Researcher: The target is a bacterial transcriptional regulator of the GntR family, with this sequence: MGAPISPSDIHSVLLTESNTIYNRLLSDITSGVLSSGDRLVTTQLAELYDSSINPVREALKQLEGEGFVTFQKNSGARVTQFEYATMRDVFELLQLLEPYFLQWFVDHYTDDQISRLRDIAKWMRQLDTSDFAGFRELDTAFHWHMYRNHYNKSAVQLWRQKKLVLQAMHANLAISKRRFVDAIDEHDEMLDLIASDQADAAIDALRQHIRCSGDYWQKVLAK

The binder is a nanobody, which starts as: QVQLVESGGGLVQAGGSLRLSCAASGFLVFLYVMGWYRQAPGKQRELVAAIDIEDITIYGDSVKGRFTISRGNAKNTVYLQMNSLSVEDTAVYYCARGFFGVGLIDFPSAIDYWGQGTQVTVSS

Predicted complex (target, then binder):
């Protein structure tokens, strides 16, 4: 466990308009307020975020470099239109990264971390089955809590970025009641295996969970 | 839609106490780093307190020992208990949310939503 963080460790960090605009845009894209393919009109965004135009342009360029925005010569910036191939590629990366993280988590978890995962799983089960945004938020948080303290910070950041792409891809899509409930059951099973130190079984459950999610979204996007 | 709504500000005598609340909607507060900032007239906005998803907290040096940040997950609300107030605590207090996946160290550079602010005035 790391040492307590003090404000002096954070000192000199200044709020900038560019950082604020970037974070707001990314949050709006990943939550679906700004949808896949939406036109991103610089002057409208500047007005919406109470900003001058240059910080908006800087934020859009950063988001383009990260794959959330594309620029088109005749129509300016858009939220990237995500395709099936992008989703497939993300799920293949998740199959490589998440078992790698989970092995370490099973070997190093604390009682507090398990308790937090149980709380997240409980909140997921209490959701209305039409609360798709809540489901995505809690699902991502469940996995984030298992992976965030892994020592390979580069891998964790890659996972986080790819998870955000996935969130943006299906931010405004419905989730069937069956998939909603099954995913929650999969989380509970995985957590029980982790808490009983059954690493191989927990990793197998995780691989199956990722495959079921990918298969589901493949069918939804293939429509 | 993400919203942060602060309440509980007002006028208080020096040495008194006040409890600020930040009601969140559109997200669950326990999944994010949440914090309180303040801005006194003519000053830059400064970090007062923050709390991460594991309930690890940090405090500004001038408020340490007097202020306590907490959250009520059932009410989806973040609190700032302010004790032993002095005139130097007079400011507009803002609730802030860090972007998903941000830890306490990176929180100041990764705030994506702010509340409207609530005025705290401490009279001598």
């Amino acid at each position: 466990m790391g040492a307590p963080i003090s404000p002096s460790d954070i000192h000199s960090v200044l709020l900038t308009e560019s950082n604020t605009i970037y974070n707001r845009l990314l949050s709006d894209i990943t939550s679906g307020v700004l949808s896949s393919g939406d036109r991103l009109v610089t002057t409208q965004l500047a007005e919406l975020y109470d900003s001058s135009i240059n910080p908006v342009r800087e934020a859009l360029k950063q988001l383009e470099g990260e794959g959330f925005v594309t620029f088109q010569k005749n129509s300016g910036a858009r939220v990237t239109q995500f395709e099936y191939a992008t989703m497939r590629d993300v799920f293949e990366l998740l199959q490589l990264l998440e078992p790698y993280f989970l092995q370490w988590f099973v070997d190093h978890y604390t009682d507090d971390q398990i308790s937090r995962l149980r709380d997240i799983a409980k909140w997921m089960r209490q959701l209305d089955t039409s609360d798709f945004a809540g489901f995505r938020e809690l699902d991502t948080a469940f996995h984030w809590h298992m992976y965030r303290n892994h020592y390979n910070k580069s891998a964790v950041q890659l996972w986080r970025q790819k998870k955000l792409v996935l969130q943006a891809m299906h931010a405004n899509l419905a989730i069937s009641k069956r998939r909603f409930v099954d995913a929650i059951d999969e989380h509970d099973e995985m957590l029980d295996l982790i808490a009983s130190d059954q690493a191989d079984a927990a990793i197998d459950a995780l691989r199956q969970h990722i495959r079921c999610s990918g298969d589901y979204w493949q069918k939804v996007l293939a429509k | 839609q993400v919203q942060l709504v602060e309440s509980g500000g007002g006028l208080v005598q020096a040495g008194g106490s006040l409890r600020l609340s930040c009601a969140a909607s559109g997200f669950l507060v326990f999944l994010y780093v949440m914090g309180w900032y303040r801005q006194a007239p003519g000053k830059q906005r400064e970090l007062v307190a923050a709390i991460d998803i594991e309930d690890i907290t940090i405090y500004g040096d001038s408020v340490k020992g007097r202020f306590t940040i907490s959250r009520g997950n059932a009410k989806n609300t973040v609190y700032l208990q302010m004790n032993s107030l002095s005139v130097e605590d007079t400011a507009v207090y803002y609730c802030a949310r860090g972007f998903f996946g941000v830890g306490l160290i990176d929180f100041p550079s990764a705030i994506d939503y702010w509340g409207q602010g609530t005025q705290v005035t401490v009279s001598s």

What is the site like?

Modeller: It is mostly helical, with some loop residues, and combines the target's N-terminal region with helices from the second half of its chain. All the structures and outcomes here are computed predictions, with no experiment behind them. Numbering runs sequentially along each chain and follows no antibody scheme.

Researcher: What happens with T57Q in CDR2 together with D112N in CDR3?

Modeller: The pair is predicted to be harmful, so the start remains the running best. One change lengthens a polar side chain and the other removes a negative charge. Neither design is placed reliably on the target, so contacts cannot explain the result, and neither change can be singled out.

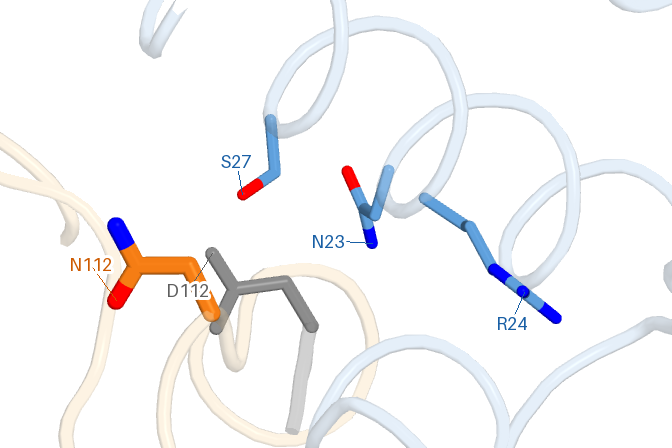
D112N near target Asn23, Arg24 and Ser27, with the old side chain in gray, the new one in orange and target residues in blue. Throughout, dashed lines are the polar contacts of just the one model drawn; a bond that most other predictions lack is treated as absent in the text.

Researcher: And F99L, in CDR3?

Modeller: That variant is predicted to bind worse than the start and is set aside. An aromatic ring gives way to a smaller, branched side chain, but again there is no dependable pose to show why that matters.

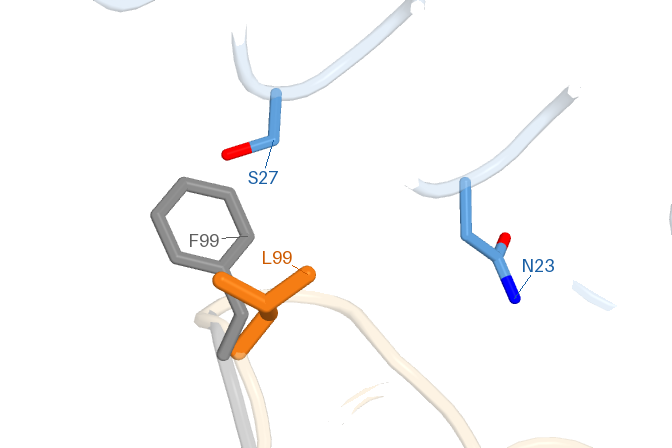
F99L near target Asn23 and Ser27, with the old binder laid onto the new pose.

Researcher: What does L28F do in CDR1?

Modeller: It is predicted to strengthen binding, and this variant becomes the running best. The nanobody, unsettled with Leu28, now takes a well-defined position. Its Phe28 rests against target Gly134, Glu137 and Leu138, with a backbone hydrogen bond to Glu137. Glycine leaves room on a helix surface, and the ring may cover that patch more fully than leucine can.

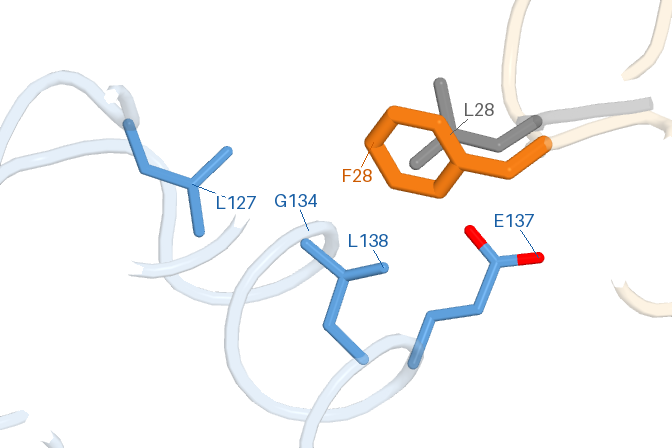
L28F with target Leu127, Gly134, Glu137 and Leu138.

Researcher: How about F99W and I111V together, both in CDR3?

Modeller: The predicted effect is strongly negative, and both are dropped. In the running best, binder Phe99 touches target Asn23, Leu26, Ser27, Arg160 and Leu164, while binder Ile111 has a backbone hydrogen bond to Asn23. The variant has no reliable pose. Tryptophan may be too bulky for that enclosed spot, though the shorter valine could also contribute.

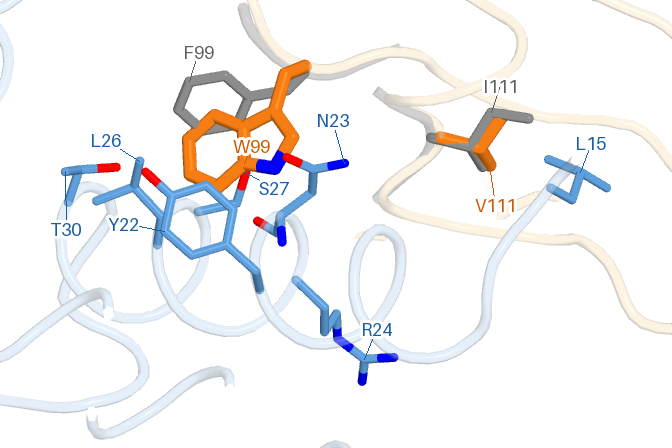
F99W and I111V laid onto the earlier design's pose, near target Leu15, Asn23, Leu26 and Ser27.

Researcher: What about F30R in CDR1?

Modeller: It is predicted to bind far worse, so Phe30 stays. That binder ring lies against target Trp123 and Leu138, and with arginine the nanobody's placement becomes uncertain. A charged side chain is probably a poor partner for such a hydrophobic patch.

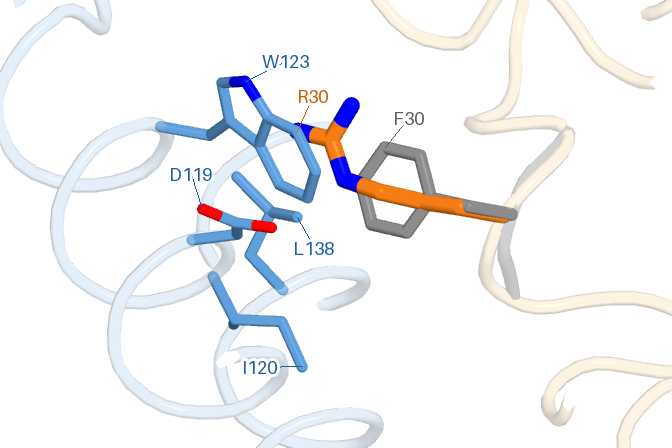
F30R laid onto the earlier design's pose, near target Ile120, Trp123 and Leu138.

Researcher: And D55I in CDR2?

Modeller: This change is predicted to be very harmful and is not kept. Binder Asp55 forms a salt bridge with target Arg116. Isoleucine has no charge to offer, and the variant finds no convincing pose, which suggests that the charge pair helps hold CDR2 in place.

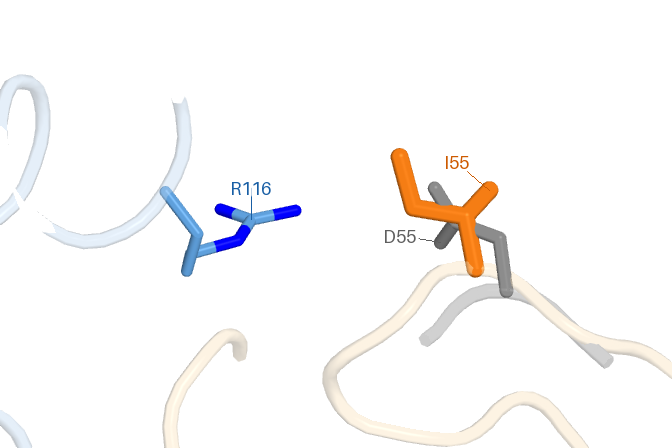
D55I with target Arg116.

Researcher: What comes of G103D in CDR3?

Modeller: The predicted effect is strongly positive, and G103D joins L28F in the running best. Binder Gly103 has no lasting contact with the target, whereas Asp103 makes a salt bridge with target Arg148. Placing a carboxylate within reach of that positive side chain is the likely source of the gain.

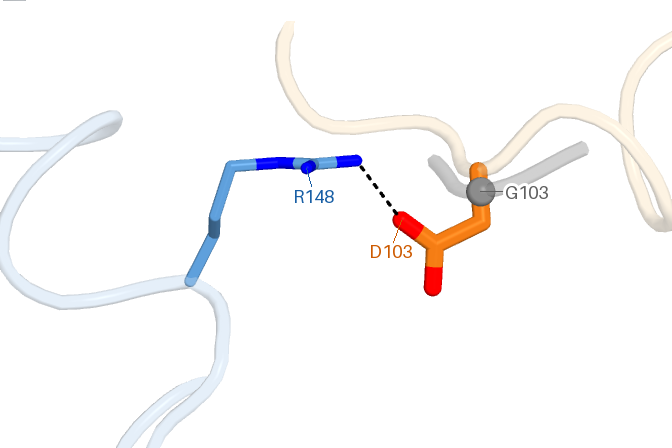
G103D with target Arg148.

Researcher: Suppose I58W in CDR2 is combined with F99L in CDR3?

Modeller: Together they are predicted to be helpful, and both are carried forward. Binder residue 58 lies against target Ile5 as either isoleucine or tryptophan. Binder Phe99 touches target Leu26, Ser27, Arg160 and Leu164, while Leu99 touches Asn23 and Leu26.

The larger Trp58 may bury more hydrophobic surface, or leucine may suit the present pose. F99L alone is predicted to be harmful in the starting design, but that is a different background, so the credit here belongs to the pair.

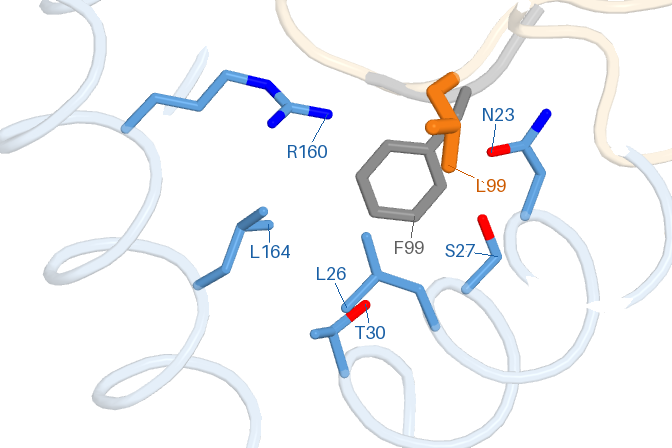
F99L with target Asn23, Leu26, Ser27, Arg160 and Leu164.

Researcher: What does F100P do, one position along?

Modeller: It is predicted to weaken binding greatly, so the running best stands. Binder Phe100 nestles against target Thr140, Trp144 and Trp159 and has a backbone hydrogen bond to Arg160. The variant sits differently, with Pro100 against target His11, Ser12 and Val13. Proline lacks both an aromatic ring and a backbone NH, and it restricts the loop's shape. Any of these could disfavor the earlier pose.

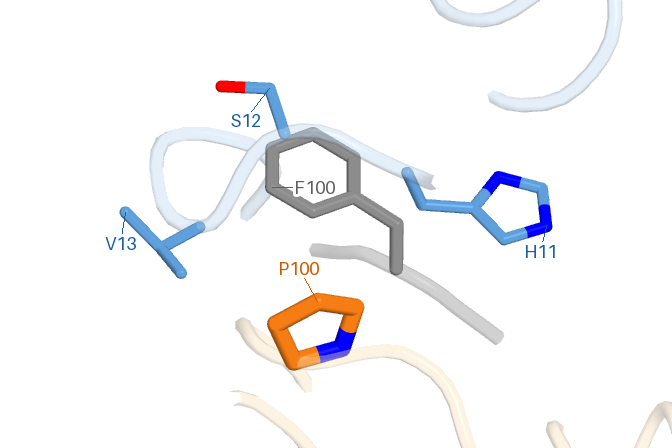
F100P near target His11, Ser12 and Val13, with the old binder laid onto the new pose.

Researcher: And its neighbor, G101F?

Modeller: That is predicted to be harmless but no real help, so Gly101 stays. The glycine only grazes target Trp144 and Arg160. Phe101 reaches those two plus Thr140, Trp159, Lys163 and Leu164, and has a backbone hydrogen bond to Arg160. Binder Arg97 and Leu99 also gain contact with target Ser27, and binder Phe100 with target Ala141.

However, Phe100 loses its Trp144 contact and its backbone bond to Arg160, and binder Phe28 loses its backbone bond to target Glu137. The gains and losses appear to cancel, with the new ring partly taking over its neighbor's job.

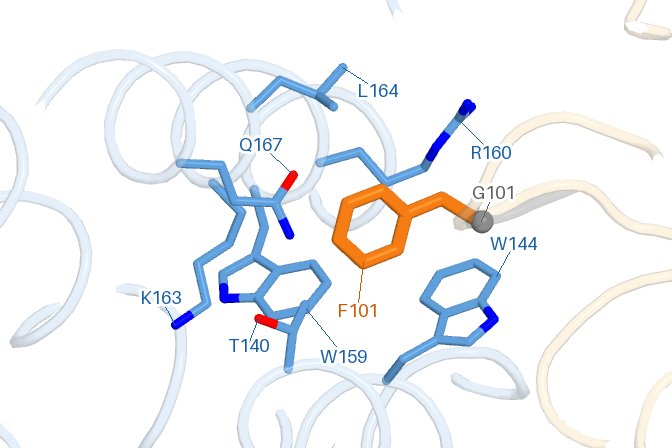
G101F with target Thr140, Trp144, Trp159, Arg160, Lys163 and Leu164.

Researcher: How does I111Q fare, further along CDR3?

Modeller: It is predicted to bind worse and is left behind. Both binder residues make the backbone hydrogen bond to target Asn23, so the contacts do not explain the difference. Isoleucine's hydrophobic, branched side chain might support the loop better, but that is conjecture.

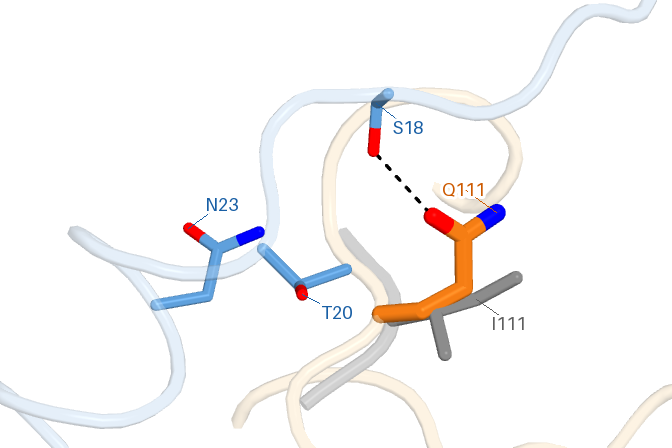
I111Q with target Ser18, Thr20 and Asn23.

Researcher: Back in CDR1, what about F28M?

Modeller: The predicted effect is about neutral, and the running best keeps Phe28. Methionine preserves the contacts with target Glu137 and Leu138, including the backbone hydrogen bond to Glu137. Taken with L28F, this suggests that the position needs a hydrophobic side chain with more reach than leucine, aromatic or not.

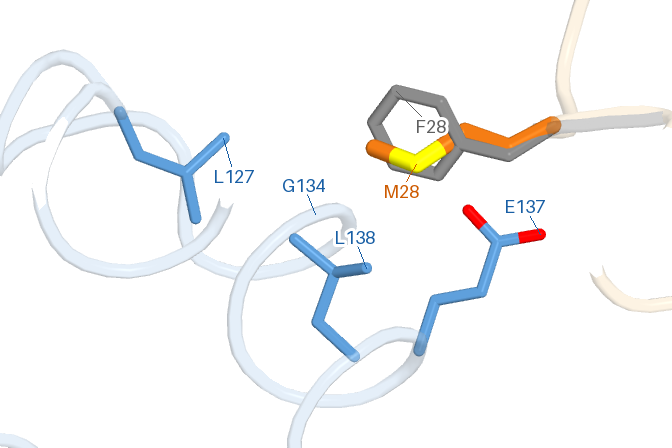
F28M with target Leu127, Gly134, Glu137 and Leu138.

Researcher: What happens with F100H in CDR3?

Modeller: It is predicted to be very harmful, and Phe100 is retained. The phenylalanine's fit against target Thr140, Trp144 and Trp159 gives way to no trustworthy pose at all. Histidine keeps a ring and an ordinary backbone but is smaller and more polar. Since proline also fares badly, this patch seems to favor a large, nonpolar ring.

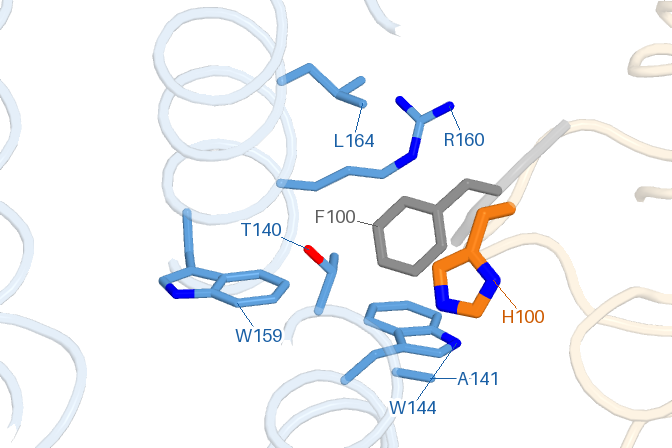
F100H laid onto the earlier design's pose, near target Thr140, Trp144, Trp159 and Arg160.

Researcher: And L31A in CDR1?

Modeller: This variant is predicted to bind better and becomes the running best. Binder Leu31 presses against target Glu137, Leu138 and Ala141, while Ala31 only brushes Glu137 and Ala141. Meanwhile, Asn73 in the nanobody's framework gains contact with target Trp123. The smaller side chain may relieve crowding and let the nearby surfaces settle together.

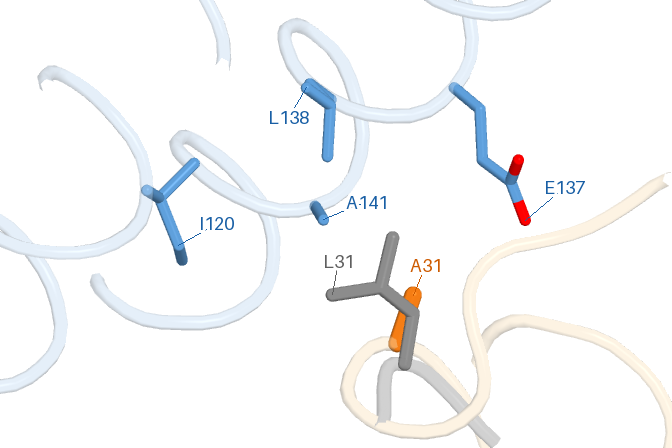
L31A with target Ile120, Glu137, Leu138 and Ala141.

Researcher: Which design is best overall?

Modeller: The one carrying L28F, L31A, I58W, F99L and G103D. It is predicted to bind far better than the start, with a confidently modelled interface. Its sequence is: QVQLVESGGGLVQAGGSLRLSCAASGFFVFAYVMGWYRQAPGKQRELVAAIDIEDITWYGDSVKGRFTISRGNAKNTVYLQMNSLSVEDTAVYYCARGLFGVDLIDFPSAIDYWGQGTQVTVSS

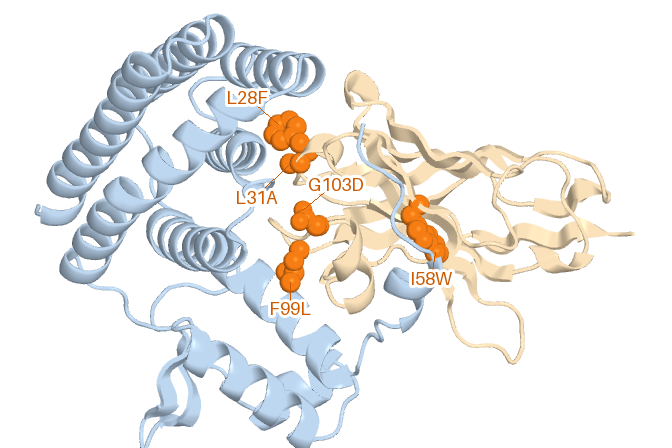
The whole final complex, with the target in pale blue, the binder in pale orange and the side chains that differ from the start as orange spheres.

Researcher: So what does this target want from a binder?

Modeller: The predictions favor large hydrophobic side chains on its helices: binder Phe100 against target Trp144 and Trp159, binder Phe30 against target Ile120, Trp123 and Leu138, and phenylalanine or methionine at binder position 28 beside target Glu137 and Leu138. Nearby, binder position 31 does better with a small alanine than with leucine.

They also favor acidic residues facing the target's arginines, with binder Asp55 at Arg116 and binder Asp103 at Arg148. Binder Asp52 and Glu54 form salt bridges with Arg148 too, though no variant tests them.

Along the target's N-terminal region, the final model puts binder Trp58 on Pro7 and Ile10, and binder Leu99 on Asn23 and Leu26, choices supported only as a pair. Binder Ile111, which is preferred over glutamine, rests on target Leu15.

The predictions argue against arginine at binder position 30, losing the acid at 55, proline or histidine at 100, and Trp99 combined with Val111. Extra bulk at 101 brings no predicted gain, probably because it displaces contacts the binder already has.